# A nanobody against a polyhydroxyalkanoic acid system protein

The surface that the nanobody covered was a largely nonpolar patch, formed by helices, a strand and adjoining loops, on a polyhydroxyalkanoic acid system protein from Gammaproteobacteria. All structures and outcomes here were computational predictions, not laboratory measurements.

Target sequence: MFLATINIQRSHQLPLDEIKQKAEQLAQNLTQRIGGRYRWQGDTVHYTYTGVKARIDCGESDILIDINLSFLASVFRGTIEEEVRETLDKHLT

Starting nanobody: QVQLVESGGGLVQAGGSLRLSCAASGSLSSTAIPGWYRQAPGKQRELVAAILNVRIIKYADSVKGRFTLSRDNAKNTVYLQMNSLKPEDTAVYYCNVDDGPDYWGQGTQVTVSS

Folding the sequences together gives this model.
């Protein structure tokens, strides 16, 4: 049912606990802006909203964000991608 | 199971207005993503407007400022207010709702005469 994807990778030199804080801030921002909910599973955040699923994998030297969008939600792909990239740029320089 | 029924189409002169309605005959979640598409003869179906949530609404460039998308959750109905209609707006207009499953209406004809 998902027709579009957003895949973002960023390098970082932060401790794992700090990158997890940034990942949670991203998930919270998505929740505030779009809606939905998120949960942790190990070092990964799973975010869910109608037509939008995101996975944020926190690594020792990188952070990987994969977002899957349904047909109608893909109309908003640019808006969602810009928000995610701006949040990452702000917090990960 | 959700069924979508569009209404409000018809023939109108350029500069006129129409209001399309899309009534759902089942339960939609409050997070359902509604939209309107249109298809003119010989052309591909194109997005007219969609709502991601109450604050994030997208319109096609060709209709911005003229069309307004809204929803009434109490009535399970989505509306498209179309003002300042142009002959180029002539098309079959389809209601679409993504609530996990993807639902489409049968379409309603809008004809704008010059």
């Amino acid at each position: 049912m998902f027709l579009a994807t957003i895949n973002i990778q960023r390098s970082h030199q932060l401790p794992l606990d700090e990158i997890k804080q940034k990942a949670e801030q991203l998930a919270q921002n998505l929740t505030q802006r779009i809606g939905g909910r998120y949960r942790w599973q190990g070092d990964t955040v799973h975010y869910t909203y109608t037509g939008v699923k995101a996975r944020i994998d926190c690594g020792e030297s990188d952070i990987l964000i994969d977002i899957n969008l349904s047909f109608l939600a893909s109309v908003f792909r640019g808006t969602i991608e810009e928000e995610v990239r701006e949040t990452l740029d702000k917090h990960l320089t | 199971q959700v069924q979508l029924v569009e209404s409000g189409g018809g023939l109108v002169q350029a500069g006129g207005s129409l209001r399309l309605s899309c009534a759902a005959s089942g339960s939609l979640s409050s997070t359902a993503i509604p939209g309107w598409y249109r298809q003119a003869p010989g052309k591909q179906r194109e997005l007219v407007a969609a709502i991601l949530n109450v604050r994030i609404i997208k319109y096609a460039d060709s209709v911005k400022g003229r069309f307004t998308l809204s929803r009434d959750n109490a009535k399970n109905t989505v509306y498209l207010q179309m003002n300042s209609l142009k002959p180029e707006d002539t098309a079959v207009y389809y209601c679409n709702v993504d609530d996990g499953p993807d639902y489409w209406g049968q379409g309603t004809q809008v004809t704008v005469s010059s």

Residues are numbered sequentially along each chain, not by an antibody scheme. The target's helices supplied Ile34, Phe71, Leu72, Ala73, Val75 and Phe76, with Tyr49 on the strand and Thr50 and Ser70 in loops. The binder met them with its three CDR loops and part of its framework. Each round swapped binder residues in the incumbent, the best design so far, and was judged against it.

## 1. Gly35Asn + Leu52Ala

Modelled with the target, Gly35Asn + Leu52Ala appeared to be a weaker binder. In CDR2, Leu52 had nestled against the target's Ile34, Tyr49 and Phe76, its backbone hydrogen-bonded to Tyr49, while Gly35 in CDR1 grazed the target's Leu72. The variant could not be placed reliably. Alanine may have left a cavity, or asparagine may have crowded a tight spot, but the pairing hid their separate effects.

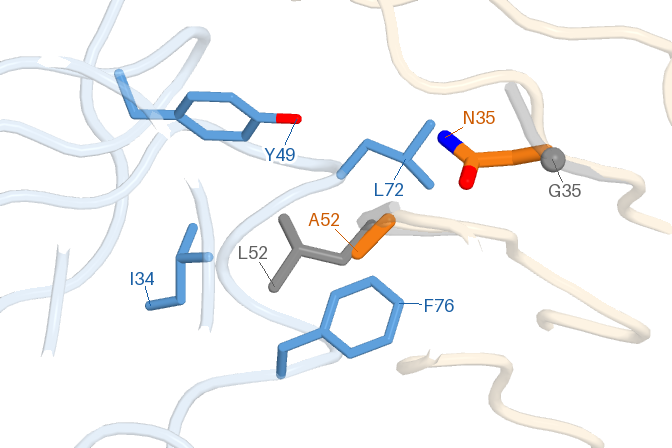
Leu52Ala and Gly35Asn, laid onto the earlier pose, near the target's Ile34, Tyr49, Leu72 and Phe76, with old side chains gray, new ones orange and target residues blue. These views use one predicted model apiece and draw its polar contacts as dashes; only those that persist from model to model count as bonds in the text.

## 2. Asn53Glu + Lys58Tyr

With Asn53Glu + Lys58Tyr, the binder's predicted hold was weaker. Asn53 in CDR2 had hydrogen-bonded to the target backbone at Arg33 and Ile34, and Lys58 had rested on the target's Val75 and Phe76. No dependable pose emerged. Glutamate cannot donate hydrogen bonds as asparagine does, and tyrosine is less pliable than lysine, so either could have been responsible.

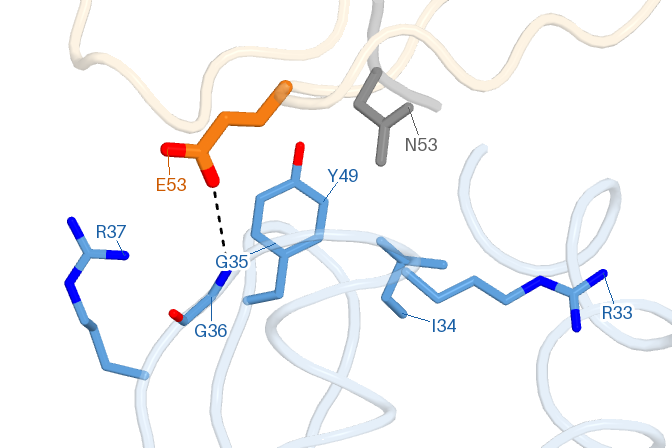
Asn53Glu beside the target's Arg33, Ile34, Arg37 and Tyr49.

## 3. Leu52Val

Leu52Val moved predicted binding downward, and the complex became uncertain. Valine is nonpolar but shorter than leucine, and it branches next to the backbone. Filling the space among the target's Ile34, Tyr49 and Phe76 therefore seemed to require a particular shape as well as hydrophobicity.

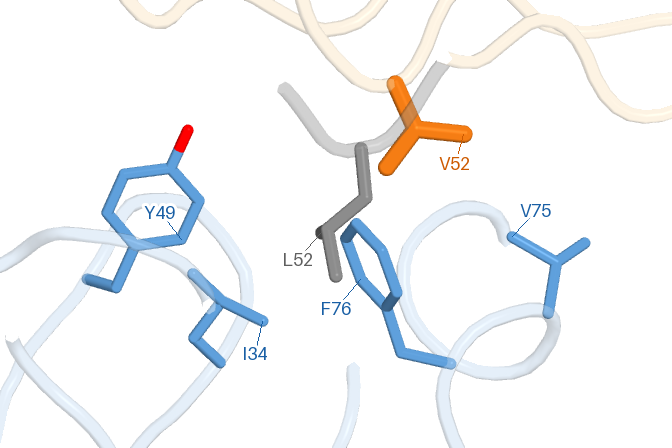
Leu52Val among the target's Ile34, Tyr49, Val75 and Phe76.

## 4. Ile57Thr

Computed affinity after Ile57Thr was essentially unchanged. This CDR2 residue only brushed the target's Phe76, before and after, so making it polar probably sacrificed little. The starting design remained the incumbent.

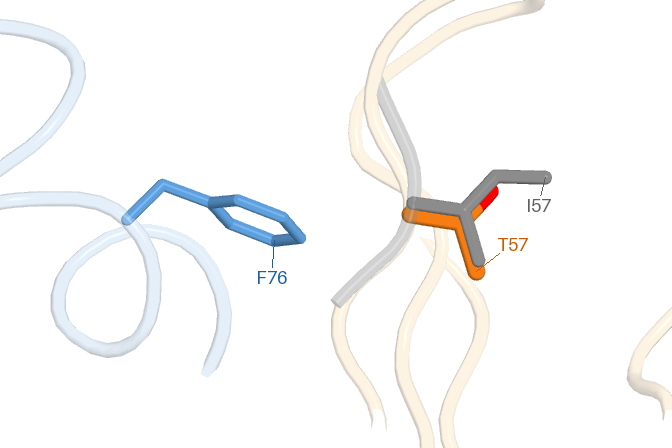
Ile57Thr near the target's Phe76.

## 5. Pro101Val

The modelled Pro101Val variant seemed no different as a binder and was not kept. Neither residue made lasting contact with the target from this CDR3 position. The binder's neighboring Asp102 came to lie against the target's Phe71, without evident benefit.

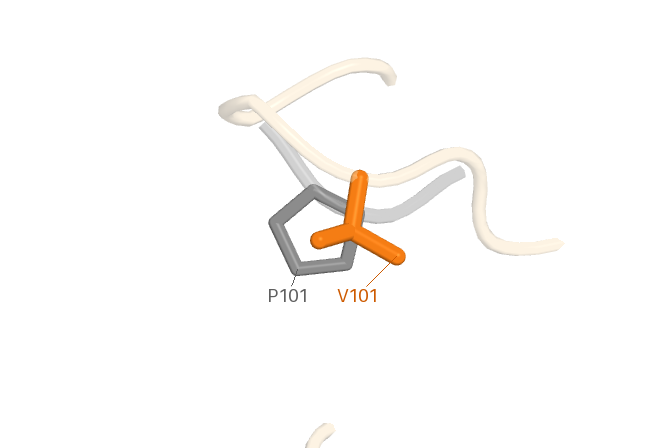
Pro101Val, with no target residue close enough to be drawn.

## 6. Ile56Arg

In the Ile56Arg variant, the expected grip on the target was looser. Ile56 in CDR2 had leaned on the target's Phe76, whereas the arginine variant found no convincing position. A long, charged side chain was presumably a poor substitute for compact hydrocarbon against that ring.

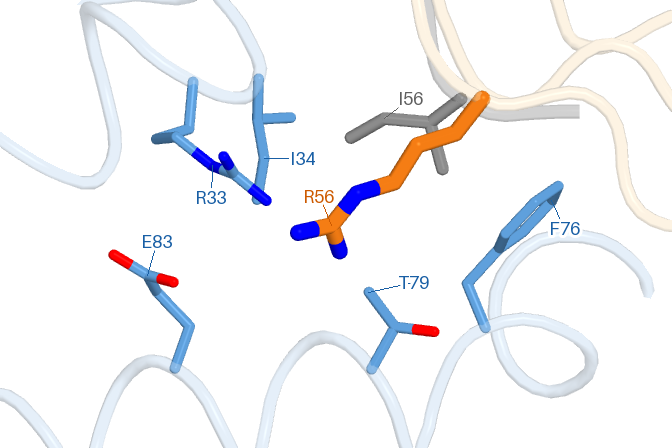
Ile56Arg, laid onto the earlier pose, near the target's Arg33, Ile34, Phe76 and Glu83.

## 7. Ile33Tyr + Asn96Asp

For Ile33Tyr + Asn96Asp, predicted binding fell. The binder's Ile33 in CDR1 had fitted against the target's Thr50, Leu72 and Ala73, and Asn96 in CDR3 had just reached Leu72. The new arrangement was unresolved. An oversized ring or a charge beside the target's leucine could each have explained the loss.

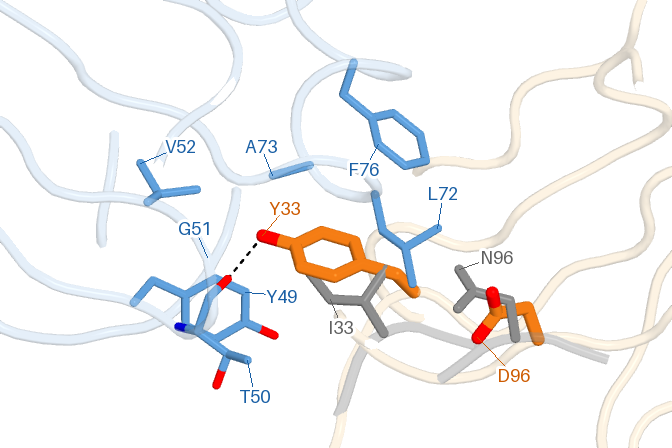
Ile33Tyr and Asn96Asp near the target's Thr50, Leu72, Ala73 and Phe76.

## 8. Ile56Val

Predicted affinity after Ile56Val was reduced, and no trustworthy pose was obtained. Valine preserved isoleucine's branching and nonpolar character but was one carbon shorter. Taken with the arginine result, this suggested that contact with the target's Phe76 needed both hydrophobicity and sufficient reach.

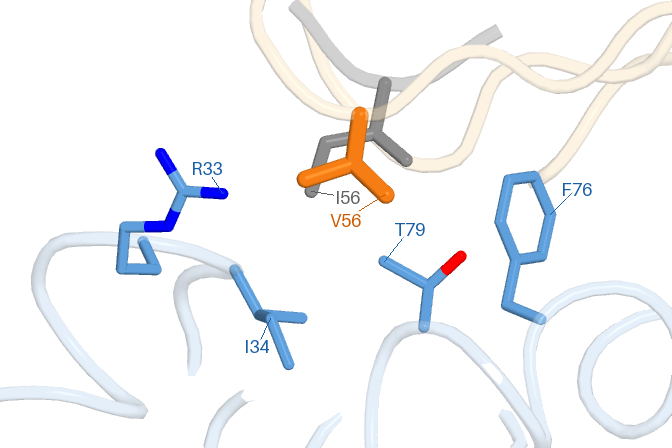
Ile56Val near the target's Arg33, Ile34, Phe76 and Thr79.

## 9. Asp99Ser

In the model, Asp99Ser looked about equal to the incumbent, which stayed. Both side chains merely skimmed the target's Thr50 from CDR3. The binder's Asp98 gained hydrogen bonds to the target backbone at Phe71 and Leu72, while the target's Thr50 lost its backbone hydrogen bond with Thr31 and its packing with Ile33 of the binder. These shifts may have cancelled out.

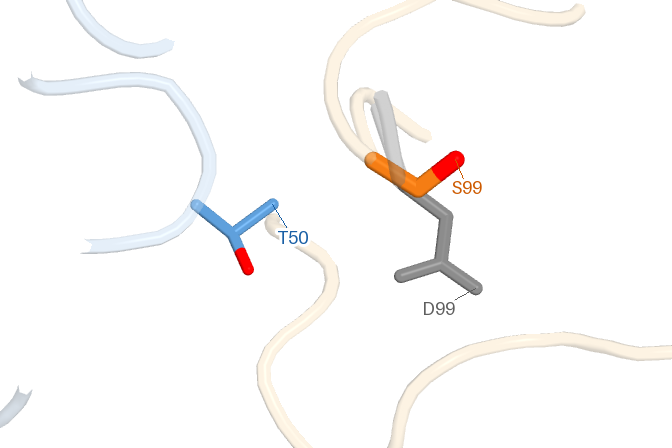
Asp99Ser beside the target's Thr50.

## 10. Thr31Pro + Leu52Tyr

The binder's computed hold weakened with Thr31Pro + Leu52Tyr, leaving its placement in doubt. Thr31 in CDR1 had lain against the target's Tyr49 and hydrogen-bonded to Thr50 through side chain and backbone. Proline has neither a hydroxyl nor a backbone NH, and tyrosine may have overfilled the space that Leu52 occupied. Neither could be blamed alone.

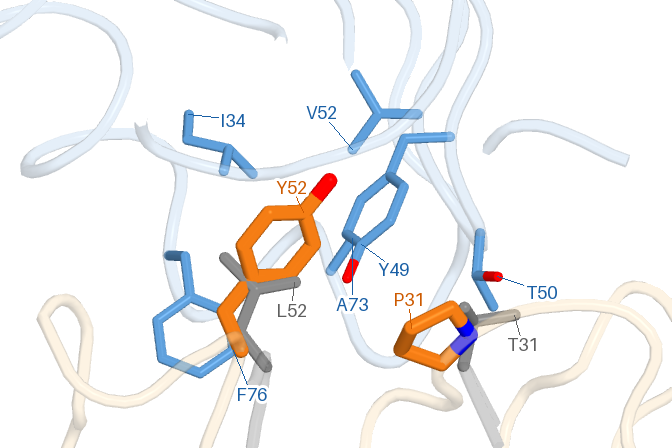
Leu52Tyr and Thr31Pro near the target's Ile34, Tyr49, Thr50 and Phe76.

## 11. Ala50Pro

Predicted binding declined with Ala50Pro. The methyl group of Ala50, at the start of CDR2, had sat against the target's Phe76, but the variant gave no reliable complex. Proline adds bulk and restricts the backbone, either of which could have disturbed a close fit.

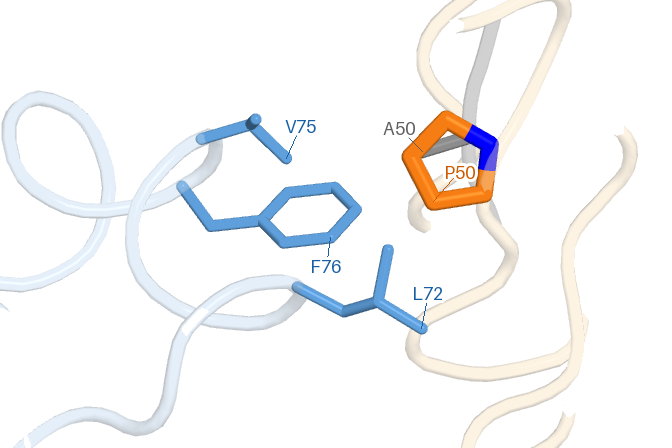
Ala50Pro facing the target's Leu72, Val75 and Phe76.

## 12. Asn96Pro + Pro101Ala

Modelled affinity after Asn96Pro + Pro101Ala improved, and the variant became the incumbent. Pro96 packed against the target's Leu72, which asparagine had only grazed, while position 101 remained out of steady contact. The binder's Asp98 gained hydrogen bonds to the target backbone at Phe71 and Leu72, although Thr31 let go of the target's Tyr49 and Thr50. A nonpolar ring against leucine was a plausible source of the gain, but neither swap was tested alone.

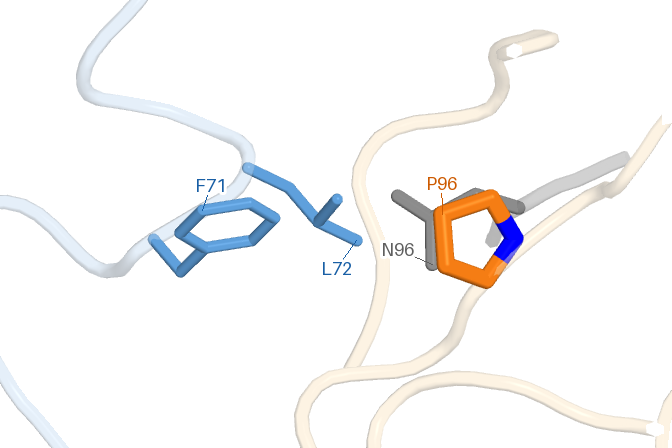
Asn96Pro beside the target's Phe71 and Leu72.

## 13. Ile33Leu

Modelled in the complex, Ile33Leu appeared to be a stronger binder and was carried forward. Leucine met the same target residues as isoleucine: Thr50, Leu72 and Ala73. Meanwhile, Arg55 in the binder's CDR2 formed a hydrogen bond to the target backbone at Gln32. Moving the branch point outward may have let the same hydrocarbon volume settle more comfortably.

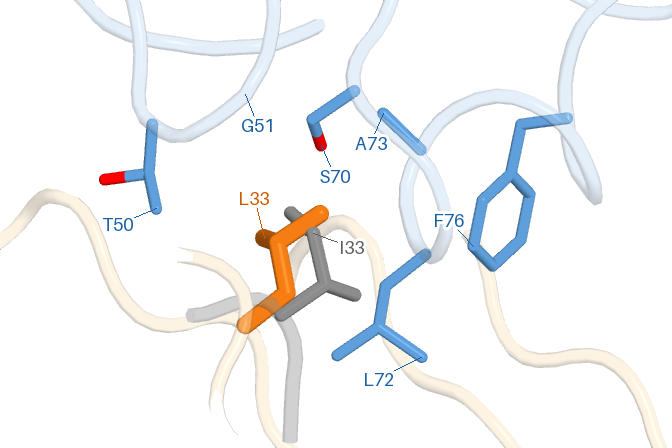
Ile33Leu against the target's Thr50, Leu72 and Ala73.

## 14. Asp102Tyr

With Asp102Tyr, the predicted hold was much the same, so the incumbent stood. Tyrosine reached from CDR3 to the target's Phe71, where aspartate had made no lasting contact, and the binder's Thr31 recovered a hydrogen bond to the target's Thr50. The contacts did not explain why these additions brought no gain.

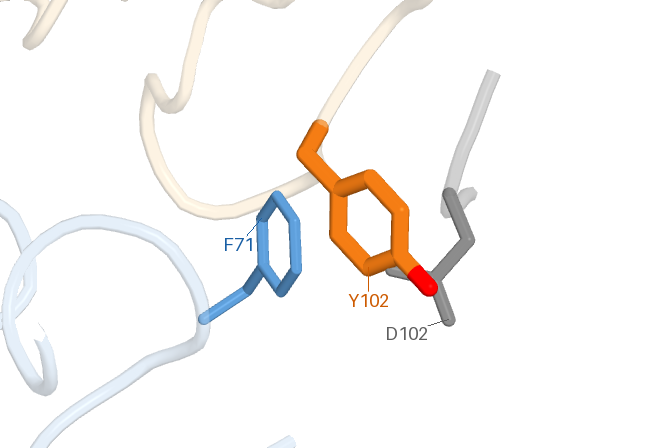
Asp102Tyr beside the target's Phe71, with the old binder laid onto the new pose.

## 15. Ala50Asp

Ala50Asp sent predicted binding sharply downward, and no credible pose remained. Where alanine had met the target's Phe76, aspartate would have pressed a charge against a nonpolar surface, probably at a heavy cost in lost hydration. Together with the proline result, this pointed to a need for a small, uncharged residue with an ordinary backbone.

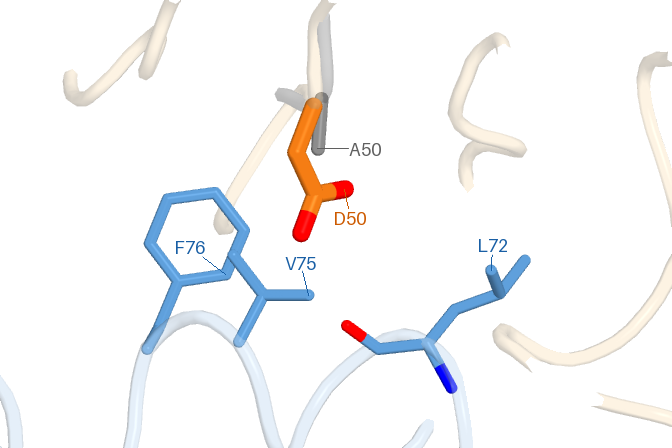
Ala50Asp, laid onto the earlier pose, facing the target's Leu72, Val75 and Phe76.

## 16. Pro34Ala

Expected affinity after Pro34Ala rose, giving a new incumbent. The binder's Pro34 in CDR1 had made no consistent contact, and alanine only brushed the target's Leu72. However, the binder's Thr31 regained its packing with the target's Tyr49 and its full hydrogen bonding to Thr50, while Asp98 gave up its bonds to the target backbone at Phe71 and Leu72. The benefit was probably indirect, with proline's removal letting CDR1 reseat itself.

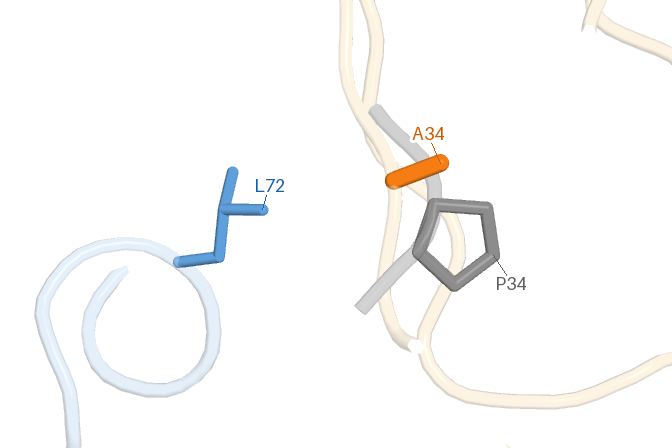
Pro34Ala near the target's Leu72.

## 17. Leu52Ile

The modelled Leu52Ile variant seemed a weaker binder and was set aside. Isoleucine still touched the target's Ile34, Tyr49 and Phe76, but the backbone hydrogen bond to Tyr49 disappeared. New packing between the binder's Asn53 and the target's Ile34 did not compensate. Like valine, isoleucine branches beside the backbone and may have pushed it out of position.

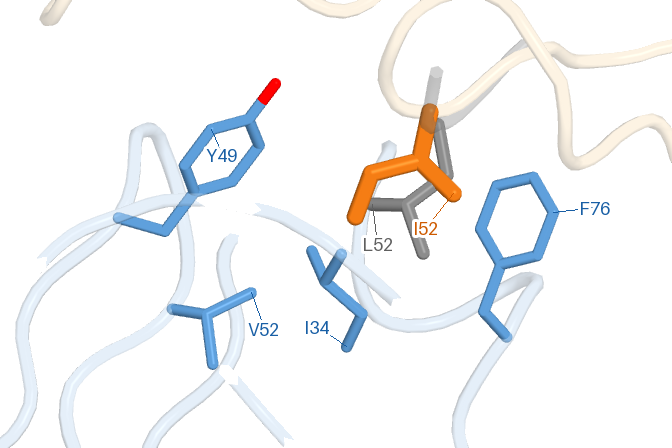
Leu52Ile among the target's Ile34, Tyr49, Val52 and Phe76.

## What the target wanted

The best design was the incumbent from round 16, carrying Ile33Leu + Pro34Ala + Asn96Pro + Pro101Ala. It was predicted to bind far better than the start, with a confidently modelled interface.

Final nanobody: QVQLVESGGGLVQAGGSLRLSCAASGSLSSTALAGWYRQAPGKQRELVAAILNVRIIKYADSVKGRFTLSRDNAKNTVYLQMNSLKPEDTAVYYCPVDDGADYWGQGTQVTVSS

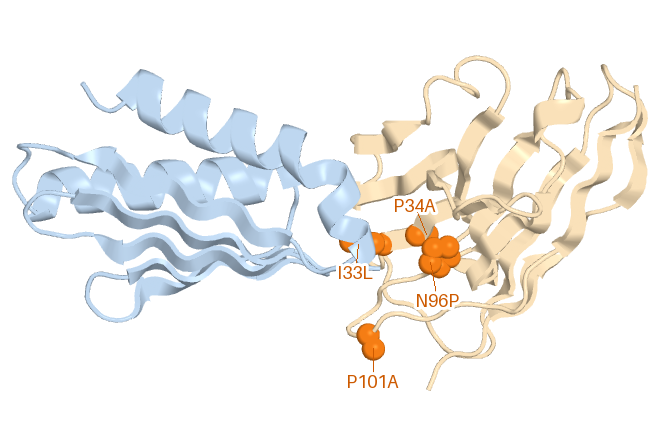
The final complex, with the target pale blue, the binder pale orange and side chains that differ from the start as orange spheres.

The predictions favored closely fitted nonpolar side chains. Around the target's Phe76, the binder did best with small Ala50, Leu52 and Ile56, alongside Lys58. At the target's Leu72, the preferred design offered Leu33 and Pro96, with alanine replacing proline at binder position 34. Framework residues completed the cover, Tyr37 and Trp104 on the target's Phe71 and Leu47 on Val75, though these were never varied.

Polar binder residues supplied the hydrogen bonds: Thr31 to the target's Thr50, Asp98 to Ser70, the Leu52 backbone to Tyr49, and Asn53 and Arg55 to the target backbone from Gln32 to Ile34. Binder positions 57, 99, 101 and 102 tolerated the single swaps tried.

The predictions argued against proline and especially aspartate at binder position 50, a shorter or charged side chain at 56, and early branching at 52. Near Phe76, even a conservative swap was disfavored, so the shape of a side chain appeared to matter along with its chemistry.